Substitutions in a nanobody against a phosphopantetheine-binding protein

An arginine projecting from a loop, beside a helix rich in acidic side chains, marked the site on the target, a phosphopantetheine-binding protein from Actinomycetes. The binder was a nanobody, numbered here sequentially along its chain. All structures and effects on binding were computed, not measured.

Target: MSVDVFAFLVDALKSMNYDTSSVTRETALGANGLELESLAVAEVSIQVEDAYGVRFDEDEAERLAMMTVGDLADEITARMGQK

Starting nanobody: EVQLVESGGGVVQPGGSLRLSCAASGFTLGSYSMYWYRQAAGIERELIASILRSGLEYYVDSVKGRFTISRDNSENTMYLQMNSLRAEDTGLYYCARVETEPDPDYPYSEPASIYWGQGTLVTVSS

Predicted complex (target, then binder):
């Protein structure tokens, strides 16, 4: 099965009105990058769970906010790999 | 060629400790997020710990406070220090590198792959 998690994340961010024209694997979700607010982090988490069945707990929000888009794509894939 | 080789497994008493190693070749380990999984008999393989390129660590609840992931970039090796081992920690332990972005030079390549080692067996038995 072909899984394009990075492209999914870019589309999710775009749907939330973030400027994704320059997003790469190295783009930070939080400070020094897209500067996602806590509600946006939660929304991304919900979209990920809906699309991939991968759950991120509420206590992971700060860790998620410290990731790059590439880091998050890798983490989603790693959590899918355990199935 | 990307290769991962796990070692350090063995038989240990409950309450004991083991340190697993994951020797990487064909890539610079510190440039990637790296993961430890385990698989007990009759159970699906589960992610237990990760270390991001930045050094951020993640642990599942069942191992928090007992297991520590680390890496030594000069040895191109990742480690899993396992303390206070329990019978339920018995299983085959794998390290993994995850690659989620297609190679831009090969636009029809598969977008995600996980590079696995062959695993190292940990048996916790009295």
């Amino acid at each position: 099965m072909s899984v394009d998690v990075f492209a999914f994340l870019v589309d999710a961010l775009k749907s939330m009105n973030y400027d994704t024209s320059s997003v790469t694997r190295e783009t930070a979700l939080g400070a020094n990058g897209l500067e996602l607010e806590s509600l946006a982090v939660a929304e991304v988490s919900i979209q990920v769970e809906d699309a991939y069945g991968v759950r991120f707990d509420e206590d992971e929000a700060e860790r998620l906010a410290m990731m790059t888009v590439g880091d998050l794509a890798d983490e989603i894939t790693a959590r899918m790999g355990q199935k | 060629e990307v290769q991962l080789v796990e070692s350090g497994g063995g038989v240990v008493q409950p309450g004991g400790s083991l340190r697993l190693s994951c020797a990487a070749s064909g890539f610079t380990l510190g440039s990637y997020s790296m993961y430890w999984y385990r698989q007990a008999a009759g159970i699906e393989r589960e992610l237990i710990a990760s270390i991001l390129r930045s050094g951020l660590e993640y642990y599942v609840d069942s191992v928090k406070g007992r297991f520590t992931i680390s890496r030594d970039n000069s040895e191109n090796t990742m480690y899993l220090q396992m303390n206070s081992l329990r019978a339920e920690d018995t299983g085959l332990y794998y390290c993994a590198r995850v690659e989620t972005e297609p190679d831009p030079d090969y636009p029809y390549s598969e977008p995600a792959s996980i590079y696995w080692g062959q695993g190292t067996l940990v048996t916790v038995s009295s």

Each mutant was made from and compared with the parent sequence, the best design up to that point. All substitutions were in the nanobody.

(1) Tyr35→Asn in CDR1, with Thr100→Val and Pro111→Ile in CDR3, raised predicted affinity. Ile111 rested against target Ser2, whereas proline had met Asp4. Asn35 only grazed target Ala78, where tyrosine had packed, and Val100 gave up threonine's hydrogen bonds to target Arg25 and Asp74. The gain could not be assigned to one substitution, and all three entered the parent sequence.

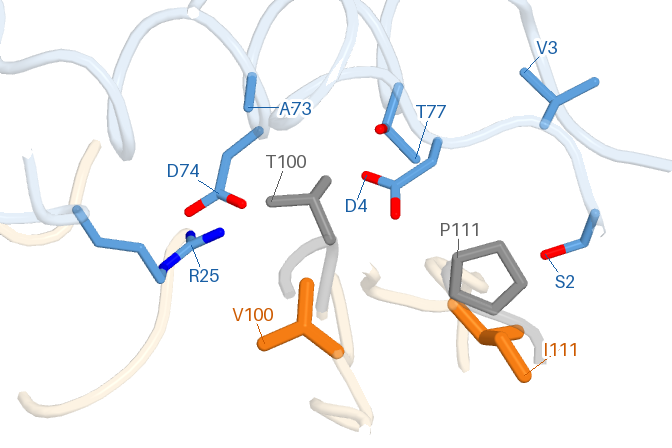
Thr100→Val and Pro111→Ile near target Ser2, Asp4, Arg25 and Asp74, with old side chains gray, new ones orange and target residues blue. The close-ups each come from a single predicted structure, whose polar contacts are dashed; the text goes by what most predictions agree on, which may be fewer bonds.

(2) Arg53→His, Leu56→His and Tyr58→Leu in CDR2 left predicted affinity about level. His53 replaced a salt bridge to target Glu26 with hydrogen bonds to Glu26 and Asp71, and His56 bonded to the backbone of target Met66. Leu58 lost the ring's contacts with target Arg63 and Arg79. Gains and losses may have cancelled, and the parent sequence was kept.

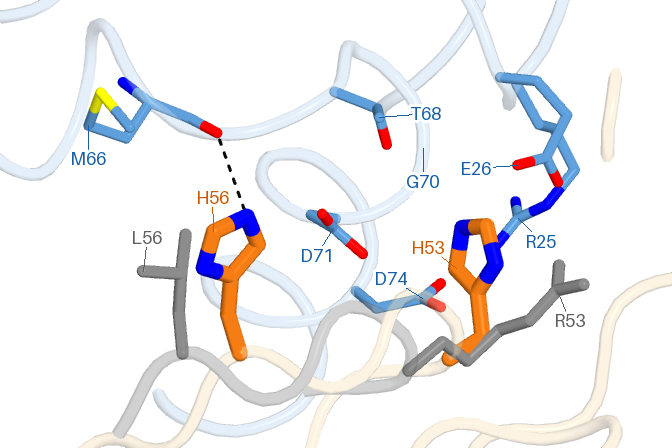
Arg53→His and Leu56→His beside target Glu26, Met66 and Asp71.

(3) With Ile111→Val, predicted affinity was lower. Shorter by one carbon, this CDR3 side chain no longer reached target Ser2, and neighbouring Glu110 lost a salt bridge to target Arg25. Isoleucine, which was retained, probably helped to seat the loop.

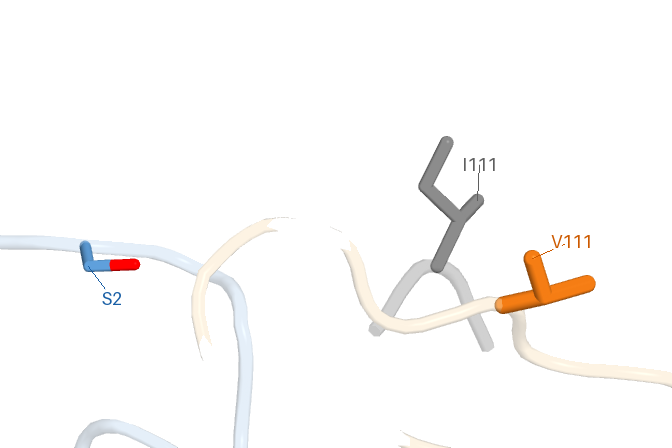
Ile111→Val beside target Ser2.

(4) Ser33→Asn in CDR1 and Glu101→Arg in CDR3 gave higher predicted affinity and a new parent sequence. Serine had hydrogen-bonded to target Asp74, whereas the longer amide reached both Asp71 and Asp74. Arg101 lay against target Arg25 despite their like charges, where glutamate had held no steady contact. Either substitution could have supplied the gain.

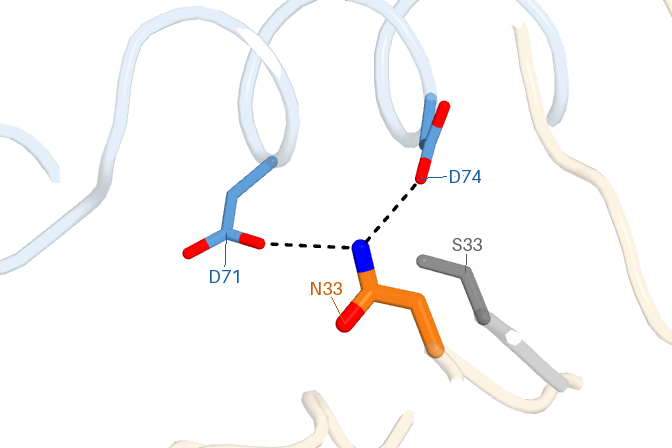
Ser33→Asn beside target Asp71 and Asp74.

(5) Asn33→His in CDR1, with Ser109→Asn and Glu110→Phe in CDR3, lowered predicted affinity sharply. The rejected mutant could not be placed reliably on the target, so only the old contacts offered clues. Asn33 had bridged two target aspartates, Ser109 had made little contact, and Glu110 had accepted hydrogen bonds from the backbone of target Val5, Phe6 and Ala7, which a phenyl ring cannot do.

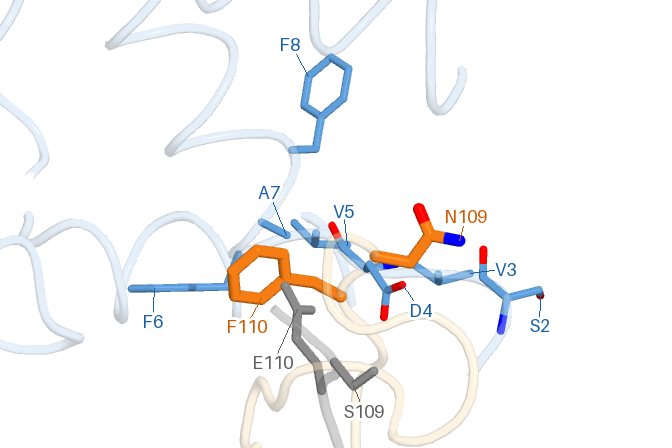
Glu110→Phe and Ser109→Asn, overlaid on the parent's pose, near target Asp4, Val5, Phe6 and Ala7.

(6) The reversion Asn35→Tyr raised predicted affinity and was carried forward. The CDR1 ring again covered target Ala78, and binder Ser50 regained a hydrogen bond to target Arg63. Alanine's small side chain presumably left room that an aromatic ring filled better than an amide. The first mutant had therefore probably improved in spite of Asn35.

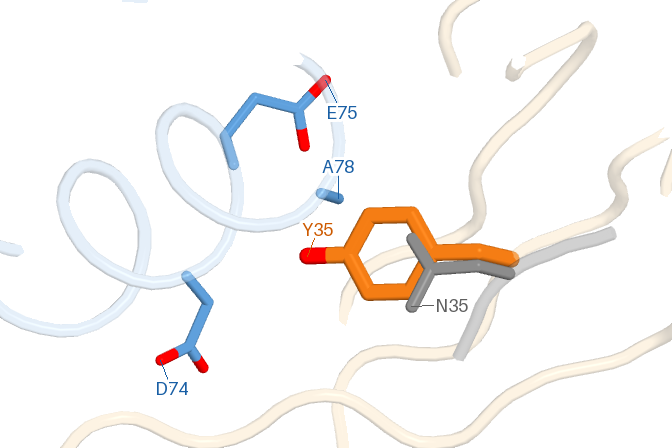
Asn35→Tyr beside target Asp74, Glu75 and Ala78.

(7) For Glu110→Asp in CDR3, predicted affinity was higher, and this mutant became the parent sequence. Aspartate kept the hydrogen bonds to the backbone of target Val5, Phe6 and Ala7, and added one from its own backbone to target Asp4. The first turn of a helix exposes amide groups that suit a carboxylate. The shorter acid may have capped this turn while drawing the loop closer, despite the like charge of Asp4.

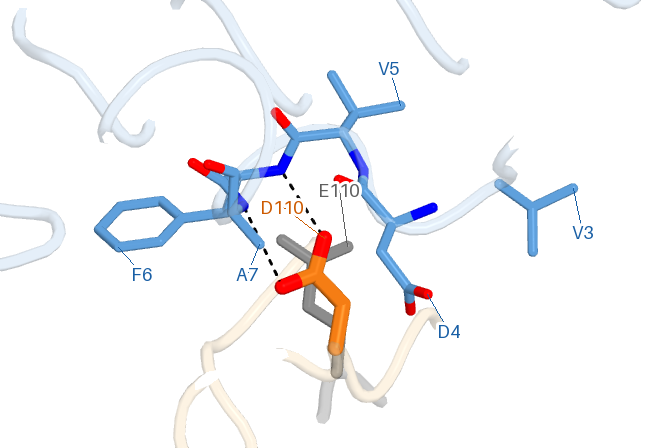
Glu110→Asp beside target Asp4, Val5, Phe6 and Ala7.

(8) Glu99→Tyr, Val100→Glu and Pro102→Ile, all in CDR3, lowered predicted affinity and were dropped. Tyr99 and Ile102 both leaned on target Arg25, and Glu100 added hydrogen bonds to target Thr77 and the Val5 backbone. However, binder Asp110 lost its backbone bond to target Asp4. That loss, or the cost of stripping water from Glu100, may have outweighed the new contacts.

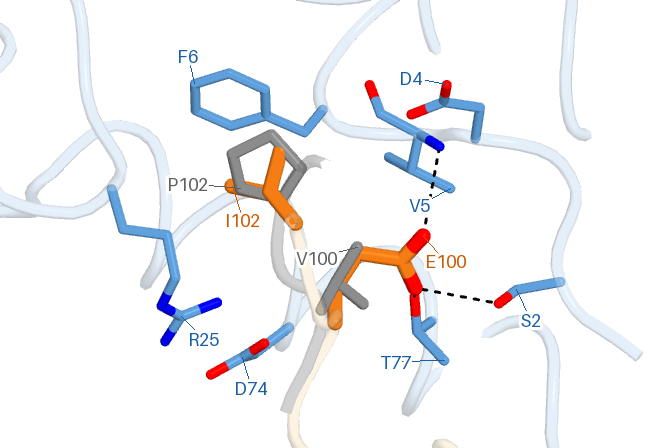
Val100→Glu and Pro102→Ile near target Val5, Phe6, Arg25 and Thr77.

(9) Glu99→Trp with Val100→Gln gave much lower predicted affinity, so the parent sequence stood. Trp99 lay against target Arg25, which glutamate had only brushed. Gln100 hydrogen-bonded to target Thr77, where valine had packed, and binder Arg53 lost its bond to target Thr68. A long polar residue may again have suited position 100 poorly, but the contacts did not explain so large a fall.

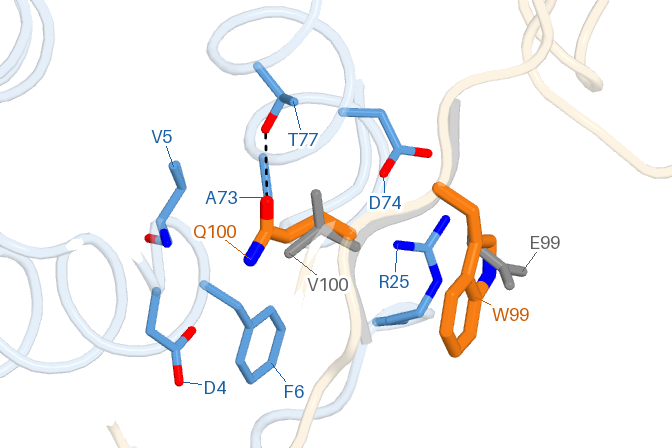
Val100→Gln and Glu99→Trp near target Arg25, Ala73, Asp74 and Thr77.

(10) After Ser50→Lys and Leu52→Thr in CDR2, predicted affinity was far lower, and the mutant was discarded. No dependable model of its complex emerged. In the parent sequence, Ser50 had hydrogen-bonded to target Arg63, and Leu52 had covered target Met67 and Asp71. Lysine plausibly brought bulk and positive charge too near the arginine, while threonine offered the methionine less nonpolar surface.

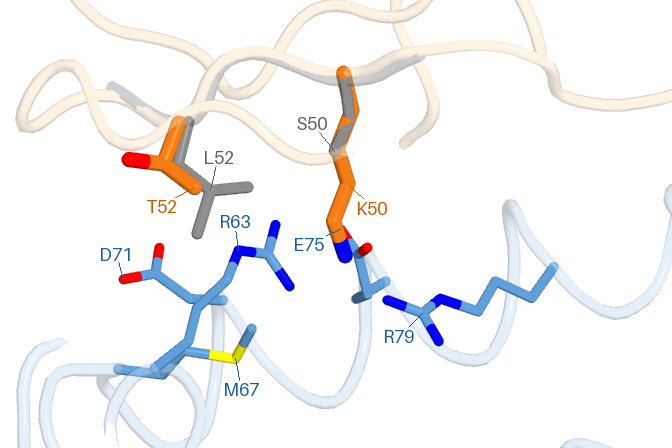
Ser50→Lys and Leu52→Thr, overlaid on the parent's pose, near target Arg63, Met67 and Asp71.

(11) Leu52→Ile in CDR2 and Val98→Lys in CDR3 lowered predicted affinity steeply. Ile52 met target Arg63 instead of Met67 and Asp71, Lys98 lost valine's fit against target Asp74 and Thr77, and binder Tyr58 came away from target Glu60 and Arg63. Shape seemed to matter here, since lysine formed no salt bridge even beside an aspartate. Neither substitution was kept.

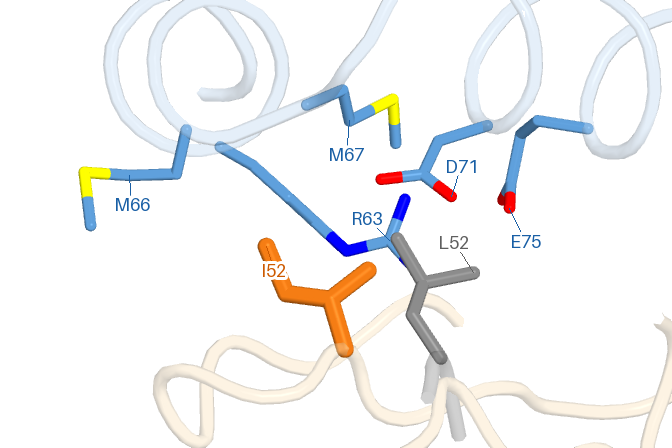
Leu52→Ile near target Arg63, Met67 and Asp71.

(12) Tyr108→Glu in CDR3 made no appreciable difference to predicted affinity and was not adopted. Both side chains merely skimmed target Asp4 and Ala7, as would be expected at the rim of an interface.

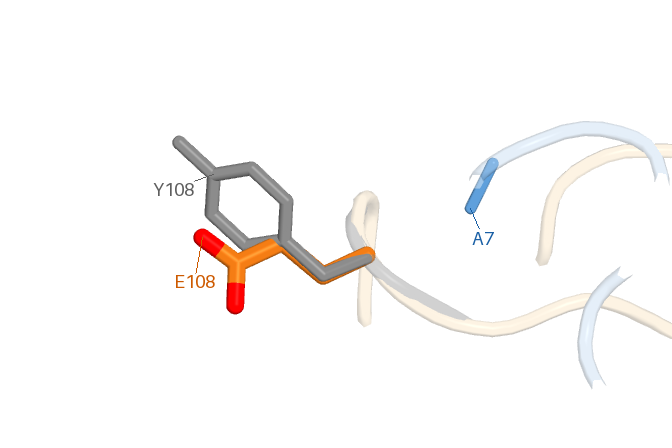
Tyr108→Glu near target Ala7.

(13) With Glu57→Thr in CDR2, predicted affinity was essentially unchanged, and glutamate stayed. Both residues hydrogen-bonded to target Arg63 through their own backbone, which probably made the side chain unimportant.

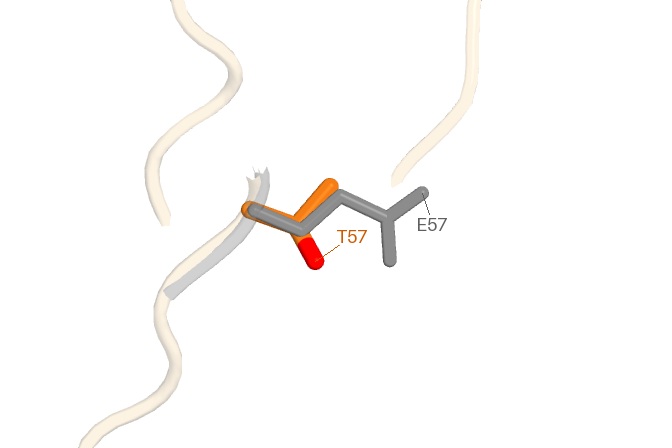
Glu57→Thr, with no target residue close enough to be drawn.

(14) Arg101→Glu and Asp110→Gly in CDR3 produced lower predicted affinity and were set aside. Glu101 scarcely reached target Arg25, although their charges were now opposite. Gly110 kept the backbone bond to target Asp4 but had no carboxylate to cap the helix, and binder Arg53 lost its salt bridge to target Asp71. The missing cap was a likely contributor, though this mutant did not isolate it.

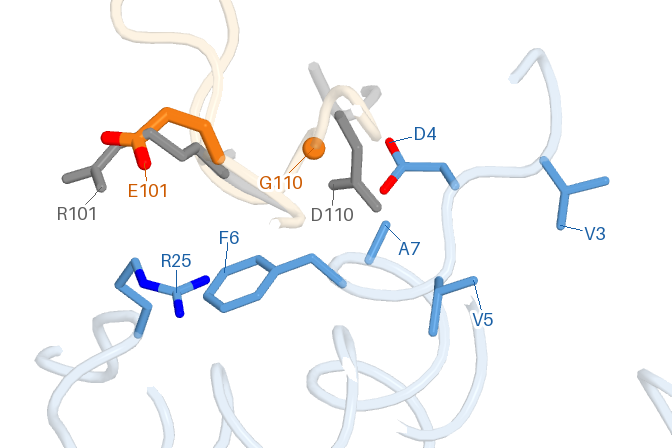
Asp110→Gly and Arg101→Glu near target Asp4, Val5, Phe6, Ala7 and Arg25.

(15) Tyr108→Lys left predicted affinity much as it was. Lysine formed a salt bridge to target Asp11 where tyrosine had made only glancing contacts, but ion pairs at a rim compete with water, and this one apparently added little. Tyrosine remained.

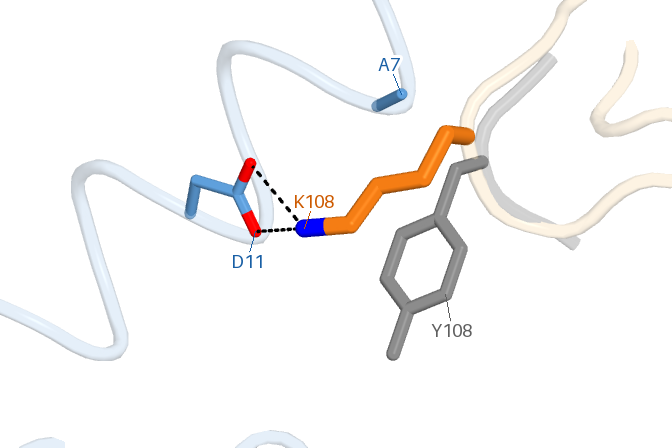
Tyr108→Lys near target Ala7 and Asp11.

(16) For Tyr58→Thr in CDR2, with Val100→Ile and Tyr108→Ser in CDR3, predicted affinity was lower, and the parent sequence held. Ile100 and Ser108 reproduced the earlier contacts. Thr58, however, hardly reached target Glu60, Arg63 and Arg79, against which the ring had lain, and binder Ser50 lost its bond to Arg63. Reduced bulk at position 58 was the likeliest cause, since the larger leucine had been tolerated in mutant 2.

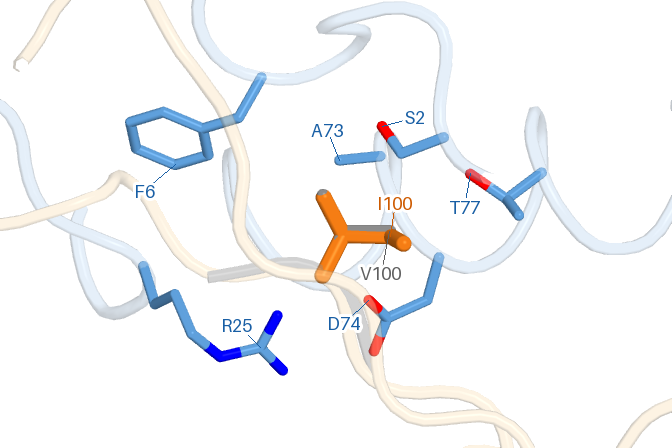
Val100→Ile near target Arg25, Ala73, Asp74 and Thr77.

(17) Asp110→Ile alone lowered predicted affinity. Isoleucine still touched target Asp4 and Phe6 but made none of aspartate's hydrogen bonds. Capping the helix thus appeared to be worth more than relief from the like charge of Asp4, and aspartate was retained.

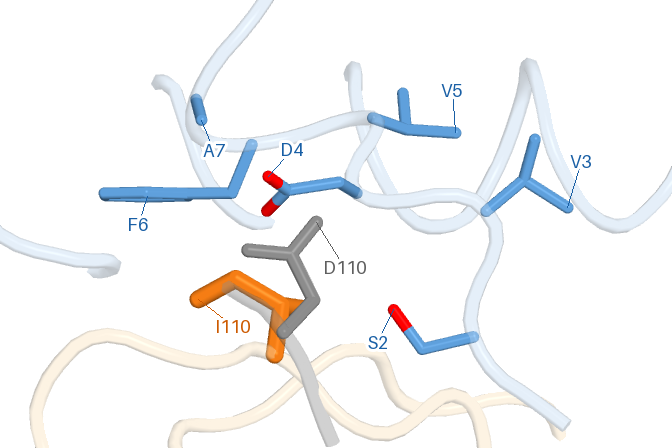
Asp110→Ile beside target Asp4, Val5, Phe6 and Ala7.

(18) Ser50→His in CDR2 with Glu99→Tyr in CDR3 resulted in lower predicted affinity, and neither was carried forward. His50 kept the hydrogen bond to target Arg63 and added one to Glu75, while Tyr99 gained one to target Arg25. Binder Arg53, however, lost its links to target Thr68 and Asp71, suggesting that the larger side chains were accommodated at a cost elsewhere.

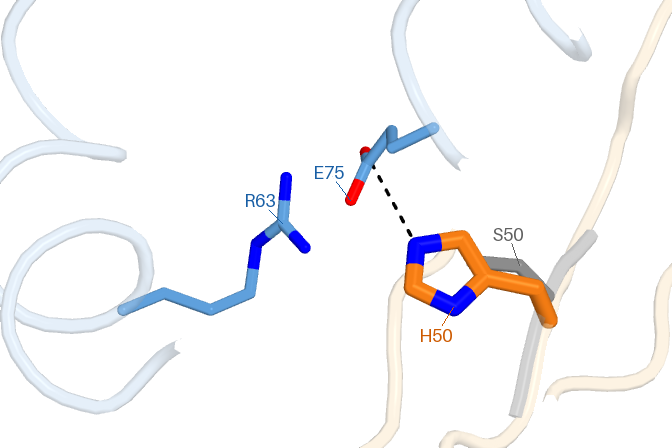
Ser50→His beside target Arg63 and Glu75.

Mutant 7 was the best design overall, with a confidently modelled interface and far higher predicted affinity than the start. It differed from the start by Ser33→Asn, Thr100→Val, Glu101→Arg, Glu110→Asp and Pro111→Ile.

Final nanobody: EVQLVESGGGVVQPGGSLRLSCAASGFTLGSYNMYWYRQAAGIERELIASILRSGLEYYVDSVKGRFTISRDNSENTMYLQMNSLRAEDTGLYYCARVEVRPDPDYPYSDIASIYWGQGTLVTVSS

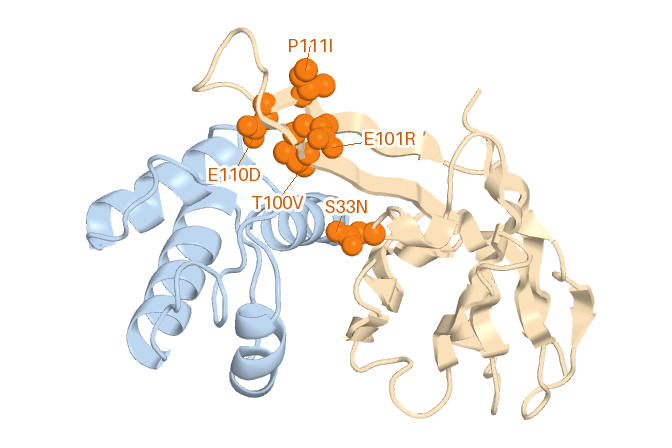
The final complex, with the target pale blue, the nanobody pale orange and side chains that differ from the start as orange spheres.

The predictions favored a binder that covered the target's helical face with closely fitting side chains: Tyr35 on target Ala78, Val98 and Val100 around target Thr77, Leu52 on target Met67, and a bulky residue at 58 near target Arg63 and Arg79. Among polar contacts, they favored a short carboxylate at 110 to cap the helix beginning at target Val5, with isoleucine rather than valine next to it at 111. Asn33 between target Asp71 and Asp74, a small Ser50 beside target Arg63, and Arg101 against target Arg25 completed the preferred set, although only the preferences at 35, 110 and 111 rested on single substitutions.

Binder positions 57 and 108 tolerated the replacements tried. The predictions disfavored removing the acid at 110 and, in combined mutants, lysine at 50 or 98, β-branched residues at 52, aromatic rings at 99 and long polar side chains at 100. An added hydrogen bond or a complementary charge was no assurance of higher predicted affinity, particularly when existing contacts were lost with it.